Designing a minibinder for a RelE/ParE family toxin

The target is a RelE/ParE family toxin from a type II toxin-antitoxin system of Pseudomonadota, and the sequence may be one domain of it.

Target sequence: MAIYRLFPAAEADLENIWHYTLRMWGTDQAVSYLDGFEHAFRFLSNTPHVCRERFEFTPPVRIFHHEKHLIVYLVREGEVHVVRILHENMDVDEQLADE

The binder is a 75-residue minibinder.

Starting sequence: VPAGLSASQRRFLEEVVESLAERFIARRGRSLSPEEIRRRLEEAARRVREVFREVEPGESVIRVRRRIVRVFEEV

The predicted pose of the binder on its target:
């Protein structure tokens, strides 16, 4: 019973990652990379508290490092909610503070 | 007309289907005749259309992708 959901912004992030990896590294690597994200989401749904809450963010989020990306997520009512999927070189404060 | 998918979600899933078909051809084309490749891709296309018909409003695209991947694994 792996329960996870992606926010609309996280789905857009994932779609952009797919398009980028497909264009830059080709079909096999893009398919494998997205398979990796699916596996990571299922892992987080089974172990939602594996990452600590980061209270320096508003709202507090949890961050899981997957390959070259950061999965930013929340846990609500036993469900994992993926808020964003950011490249590891991005500033999480800046990306979440979006004014 | 699938009511549950935005234009960007549809484009994403269509690219996934195209990529999986390309991968199937590249991986299986050395061991299967062109006729057998065509037959299996036609079956995959039929099953993918069923997946699109079954999409529920608000369903996550990564979950729909998983079902499409499974179609190509099974054919």
């Amino acid at each position: 019973m792996a329960i996870y959901r992606l926010f609309p912004a996280a789905e857009a992030d994932l779609e952009n990652i797919w398009h980028y990896t497909l264009r830059m590294w080709g079909t096999d690597q893009a398919v494998s990379y997205l398979d990796g994200f699916e596996h990571a989401f299922r892992f987080l749904s089974n172990t939602p508290h594996v990452c600590r809450e980061r209270f320096e963010f508003t709202p507090p989020v949890r961050i899981f490092h997957h390959e070259k990306h950061l999965i930013v997520y929340l846990v609500r009512e036993g469900e994992v909610h993926v808020v964003r999927i950011l490249h590891e070189n991005m500033d999480v404060d800046e990306q979440l503070a979006d004014e | 007309v699938p009511a549950g998918l935005s234009a960007s979600q549809r484009r994403f899933l269509e690219e996934v289907v195209e990529s999986l078909a390309e991968r199937f051809i590249a991986r299986r084309g050395r061991s299967l005749s062109p006729e057998e490749i065509r037959r299996r891709l036609e079956e995959a296309a039929r099953r993918v259309r069923e997946v699109f018909r079954e999409v529920e409003p608000g369903e996550s695209v990564i979950r729909v992708r998983r079902r499409i991947v499974r179609v190509f694994e099974e054919v």

The site is a mostly helical face of the target. It offers the hydrophobic L14, W18, V31, L34 and F41, the acidic E11, E15, D28, D35 and E38, and a strand carrying Y4. The starting binder meets it with helices 1 and 3. All structures and binding effects here are computed predictions, with no laboratory measurement behind them.

Each mutant is built on, and compared with, the best design so far, called the baseline. Changes always name binder residues, and a change made in company cannot take sole credit or blame.

Q: Binder S19 in helix 1 rests on target W18, and V61 in helix 3 touches target E11 and hydrogen-bonds to it through the backbone. What does S19N+V61N do?

A: It is predicted to bind more weakly. Both asparagines keep the old contacts and add hydrogen bonds, N19 to target T27 and N61 to target E15. Binder Q9 and E22 lose theirs, however, so the new bonds may merely displace existing ones.

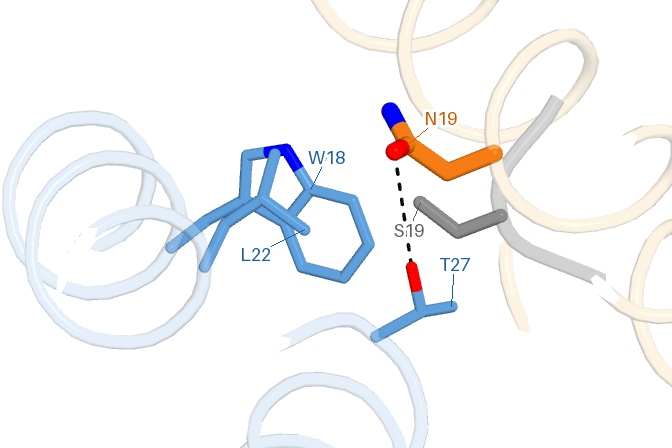
S19N near target W18, L22 and T27, with the old side chain gray, the new one orange and target residues blue. Each close-up shows one of several predicted models, with close polar atoms joined by dashes; some don't hold up in repeat predictions, and the text doesn't count them.

Q: In helix 1, binder S8 hydrogen-bonds to target E15 and V16 leans on target W18. How does S8K+V16M fare?

A: It ranks lower. K8 only grazes target A12 and E15, forming no salt bridge, while M16 keeps the W18 contact. Several hydrogen bonds disappear, and the longer side chains seem to offer little in return.

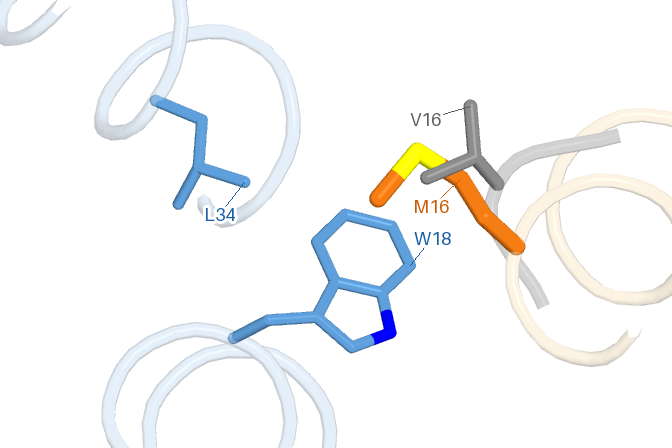
V16M beside target W18 and L34.

Q: Binder R23 in helix 1 touches target D28. R65 in helix 3 lies against target L34, forms salt bridges with D35 and E38, and hydrogen-bonds to the V31 backbone. What follows from R23V+R65T?

A: The predicted effect is negative. The binder shifts, bringing V23 to target L22 and T65 to W18, while binder F12 and S19 leave W18. Threonine is probably too short to fill the space the arginine occupied.

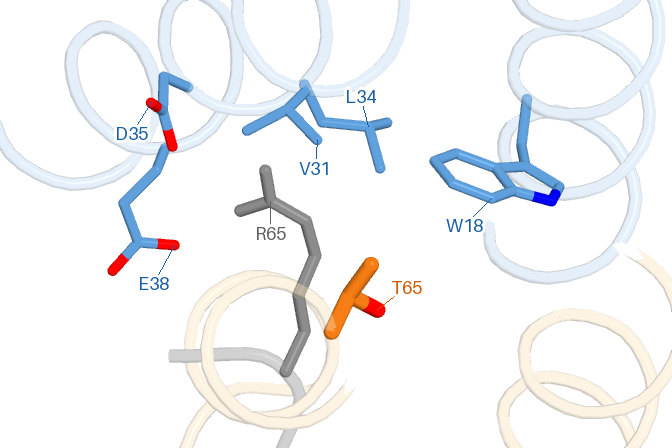
R65T with target W18, V31, L34, D35 and E38.

Q: Binder R66 in helix 3 pairs with target E38 but sits near the like-charged R42. With S19 on target W18 and R23 on D28, what does S19A+R23S+R66L bring?

A: It is expected to hurt. A19 still touches target W18, S23 hydrogen-bonds to D28, and L66 rests on E38. Both R66 and binder R27 give up salt bridges, which may outweigh the relief from target R42.

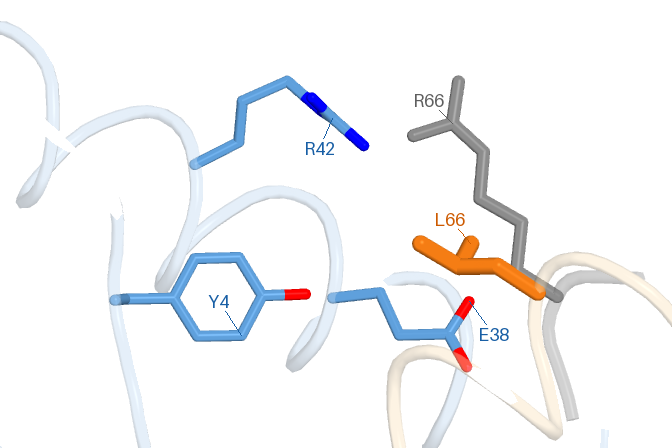
R66L with target Y4, E38 and R42.

Q: What if R23K+R65V replaces the arginine touching target D28 and the one spanning target L34, D35 and E38?

A: The mutant is predicted to bind more weakly. K23 gains a salt bridge to target D28, but V65 hardly reaches L34 and the binder slides. Again, a small branched residue at 65 appears to leave the site underfilled.

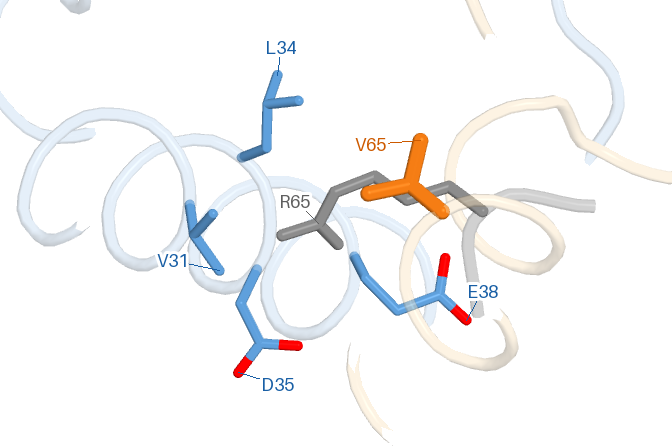
R65V with target V31, L34, D35 and E38.

Q: Binder E15 in helix 1 touches and hydrogen-bonds to target W18, R65 bridges target D35 and E38, and V69 in helix 3 just brushes D35. How does E15H+R65Y+V69Y compare?

A: It is predicted to be harmless, with no real gain, so the baseline stays. H15 keeps the hydrogen bond, Y65 covers target L34 and D35, and Y69 covers V31 and D35. Aromatic packing may compensate for the lost salt bridges.

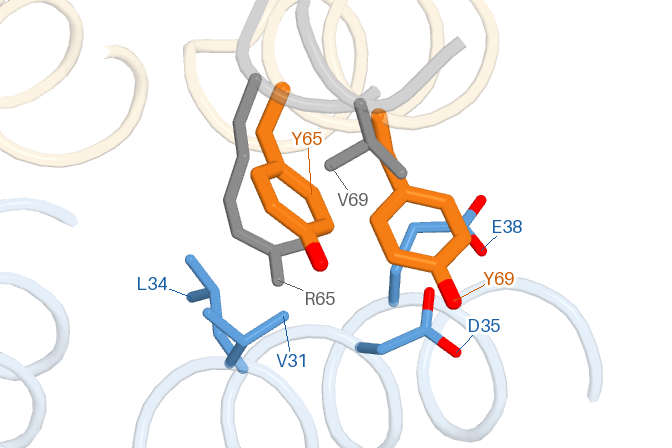
R65Y and V69Y with target V31, L34, D35 and E38.

Q: Binder F12 in helix 1 nestles among target E15, W18 and L34. S8 bonds to target E15, and R65 to D35 and E38. What happens with S8Y+F12Q+R65Q?

A: It ranks far lower, and the prediction finds no reliable placement for the binder. There are no new contacts to read, but trading a phenyl ring for a polar amide on a hydrophobic patch is a plausible cause.

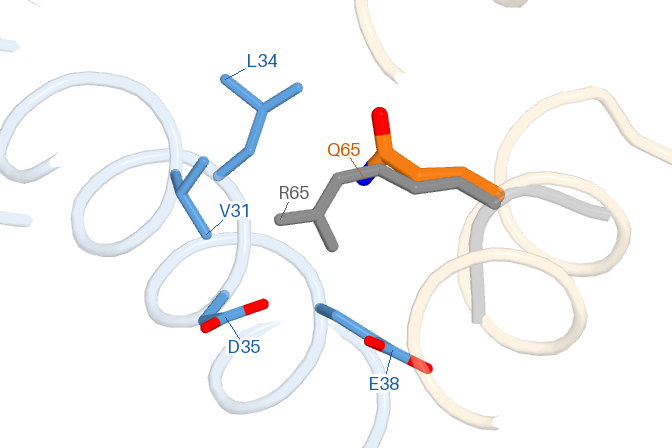
R65Q laid onto the baseline's pose, with target V31, L34, D35 and E38.

Q: Binder E15 bonds to target W18, and S60, in the loop before helix 3, skims target L6 and E11. What is the effect of E15R+S60H?

A: It is predicted to be very harmful. H60 touches target Y4 and hydrogen-bonds to its backbone, while R15 moves to target H19 and binder S19 also leaves W18. A looser hold on W18 may contribute, though the contacts hardly explain so large a drop.

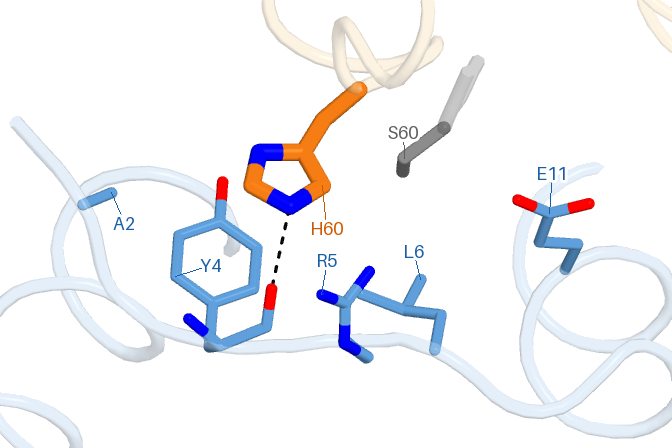
S60H with target A2, Y4, R5, L6 and E11.

Q: In helix 1, binder S19 touches target W18 and E22 hydrogen-bonds to T27. In helix 3, R63 bonds to the backbone of target Y4. How does S19D+E22P+R63K do?

A: It is predicted to bind far more weakly, with no trustworthy docked arrangement. Proline lacks the amide hydrogen a helix needs, so P22 may distort helix 1, and D19 would put a charge beside target W18.

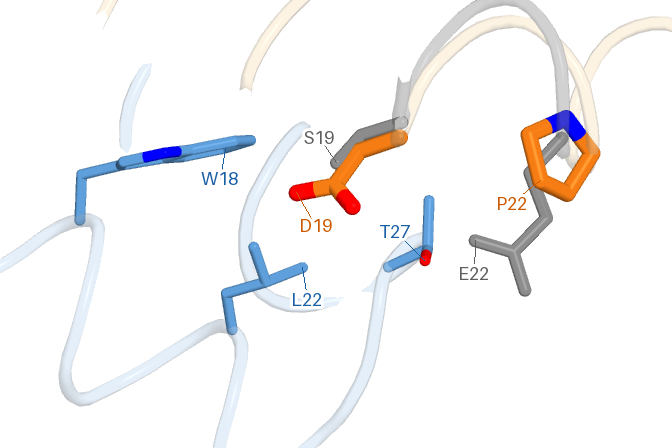
S19D and E22P laid onto the baseline's pose, with target W18, L22 and T27.

Q: Binder S8 hydrogen-bonds to target E15, and R65 lies over target L34 while pairing with D35 and E38. What comes of S8R+R65F?

A: It is predicted to bind more tightly and becomes the baseline. R8 lies along target A12 and E15, making the salt bridge that lysine did not. F65 settles against target W18 and L34, and binder I62 also reaches L34. The ring probably suits this hydrophobic patch well enough to offset the salt bridges it replaces.

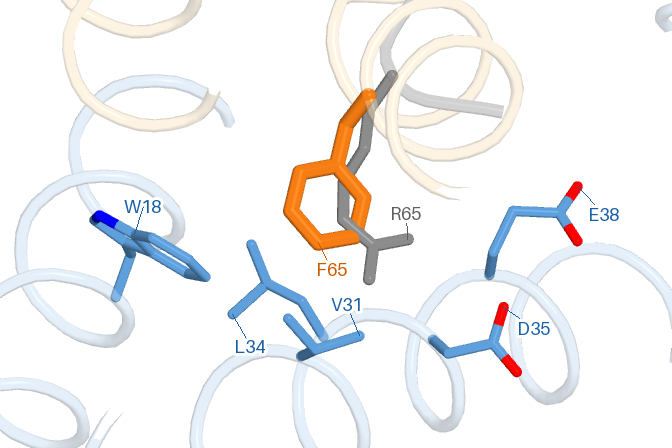
R65F with target W18, V31, L34, D35 and E38.

Q: Binder S31 is a loop residue with no lasting target contact, V61 holds target E11, and F65 sits on W18 and L34. What does S31G+V61P+F65M do?

A: The predicted effect is strongly negative. G31 stays clear of the target, P61 lets go of target E11, and M65 touches V31, L34 and D35 but misses W18. Binder I62 and R63 lose their packing with target Y4, suggesting that the start of helix 3 is unseated.

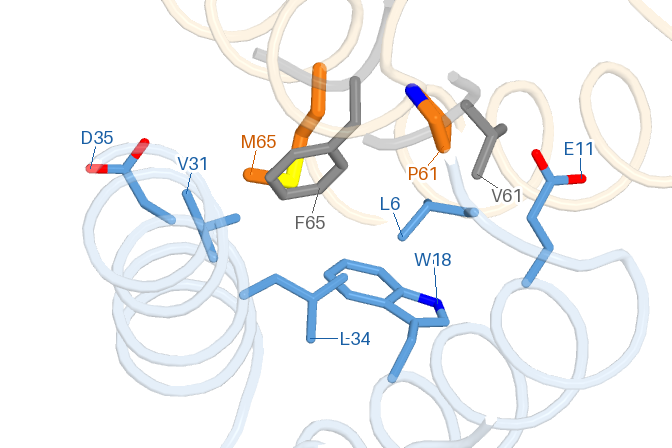
F65M and V61P with target L6, E11, W18, V31, L34 and D35.

Q: Binder A3 in a loop and I25 in helix 1 make no steady contact, while S60 lightly brushes target Y4, R5, L6 and E11. What about A3P+I25R+S60P?

A: It ranks higher and is the new baseline. P3 and R25 remain off the interface, but P60 rests against target Y4. Binder R63 adds a contact with target E38, and F65 with V31. Proline may stiffen the entry to helix 3, though the two remote changes could also matter.

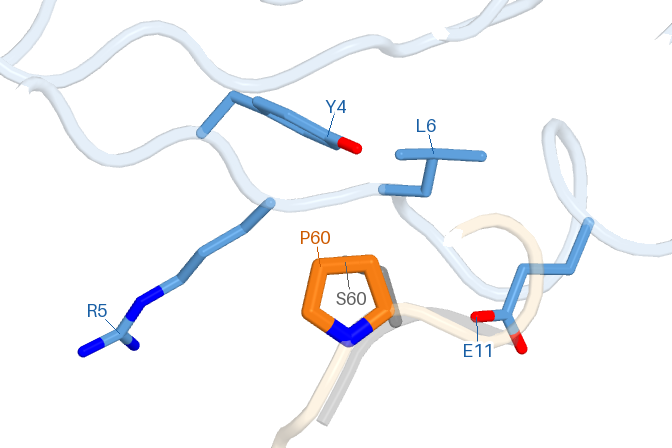
S60P with target Y4, R5, L6 and E11.

Q: Binder E15 now hydrogen-bonds to target H19, and R27 in helix 1 pairs with target D28. How does E15I+R27K fare?

A: It is expected to hurt badly. K27 preserves the salt bridge, while I15 touches target H19 but cannot hydrogen-bond to it. That loss is a possible cause, although the contacts change little for such a large effect.

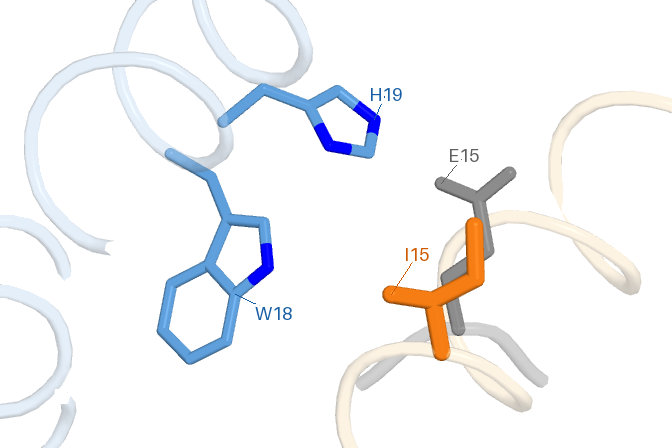
E15I beside target W18 and H19.

Q: Binder V16 touches target W18, and V69 touches target V31. What does V16I+V69L change?

A: The predicted effect is about neutral, and the baseline stays. Each larger residue keeps the same partner, while binder F65 trades target W18 for D35. Both positions seem to tolerate a little more hydrophobic bulk.

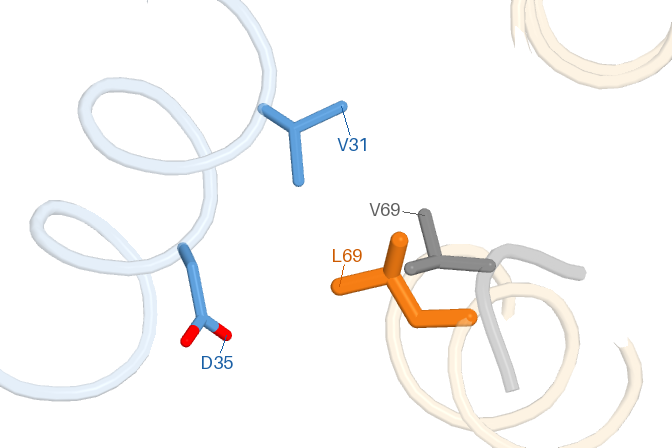
V69L beside target V31 and D35.

Q: Binder R8 pairs with target E15, P60 rests on Y4, and F65 contacts W18, V31 and L34. What is the result of R8F+P60S+F65Y?

A: It ranks far lower. F8 touches target E11, A12 and E15 without a salt bridge, and S60 only skims Y4. Y65 leaves W18 and hydrogen-bonds to D35 and the V31 backbone. Tyrosine at 65 is tolerated in an earlier mutant, so the losses at 8 and 60 may well share the blame.

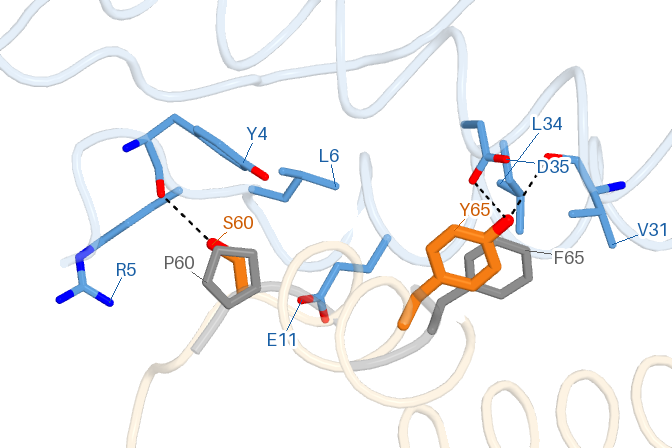
F65Y and P60S with target Y4, R5, L6, E11, V31, L34 and D35.

Q: Binder V61 holds target E11, R63 touches Y4 and E38 near the like-charged R42, and F65 covers W18, V31 and L34. What does V61L+R63E+F65H yield?

A: It is predicted to bind much more weakly. L61 loses the backbone hydrogen bond, and H65 keeps only target L34. E63 gains a salt bridge to target R42 but sits close to E38. Thinner hydrophobic packing and this new repulsion probably outweigh the gain.

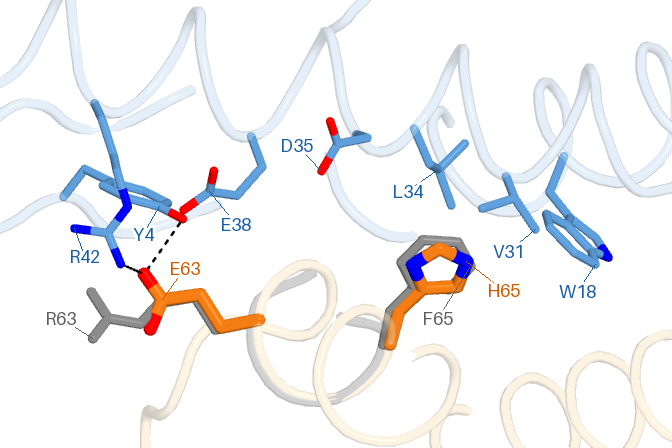
R63E and F65H with target Y4, W18, V31, L34, D35, E38 and R42.

Q: Binder Q9 in helix 1 hydrogen-bonds to target E11, R23 touches T27 and pairs with D28, and R66 pairs with D35 and E38. How does Q9R+R23S+R66L compare?

A: It ranks about level, leaving the baseline in place. R9 forms a salt bridge with target E11, S23 still touches T27, and L66 lies against D35 and E38. R23S and R66L also appear in an earlier, lower-ranking mutant, so R9 or the improved baseline may be cushioning their loss of charge.

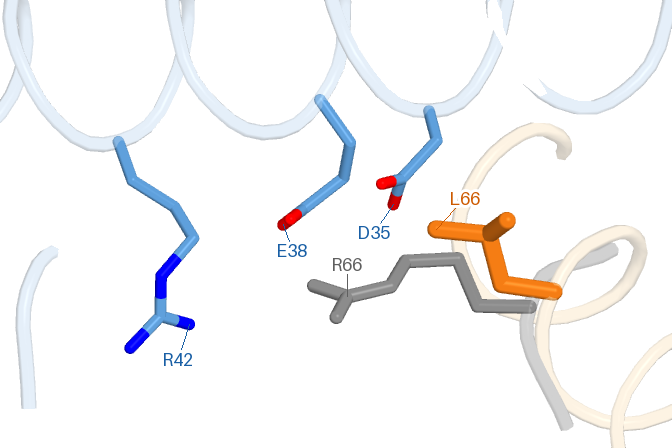
R66L with target D35, E38 and R42.

Q: Binder Q9 bonds to target E11, R23 meets T27 and D28, and V69 touches V31. What does Q9N+R23A+V69M do?

A: It is expected to help and becomes the baseline. N9 keeps the bond to target E11, A23 keeps the T27 contact without the salt bridge, and M69 spans V31 and D35. The longer reach of methionine and alanine's preference for helices are possible reasons.

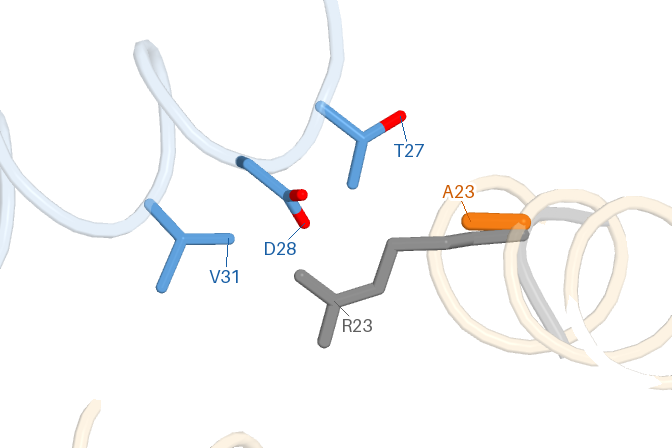
R23A with target T27, D28 and V31.

That mutant is the best design overall. It carries A3P+S8R+Q9N+R23A+I25R+S60P+R65F+V69M, ranks far higher than the start, and has a confidently predicted interface.

Final sequence: VPPGLSARNRRFLEEVVESLAEAFRARRGRSLSPEEIRRRLEEAARRVREVFREVEPGEPVIRVFRRIMRVFEEV

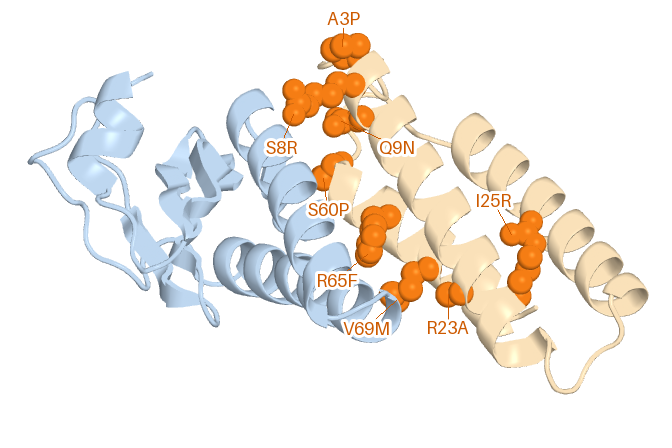
The final complex, with the target pale blue, the binder pale orange and side chains that differ from the start as orange spheres.

The predictions favor a hydrophobic center on this target. Binder F12, V16 and F65 gather around target W18, F65 also covers L34, and I62 contacts target Y4, L14, L34, E38 and F41. Positions 12 and 62 keep their original side chains, and phenylalanine is the best-supported choice at 65. At the edges, the favored design puts proline at 60 against target Y4, valine at 61 against E11, alanine at 23 against T27, and methionine at 69 over V31 and D35.

Around that center, the predictions favor positive or polar partners for the target's acids: binder R8 for target E15, N9 for E11, R27 for D28, R63 beside E38, and R66 for D35 and E38. Binder position 15 does best with glutamate, which bonds to target H19, and tolerates histidine in one mutant. Not every salt bridge is needed, since those made by arginine at 23 and 65 are shed along the way.

Judging from combined changes, the predictions advise against small or polar non-aromatic replacements at 65, a polar residue at 12, arginine or isoleucine at 15, an acid at 63, proline at 22, and replacing V61. They also warn that a new hydrogen bond or salt bridge may not pay for the packing lost alongside it.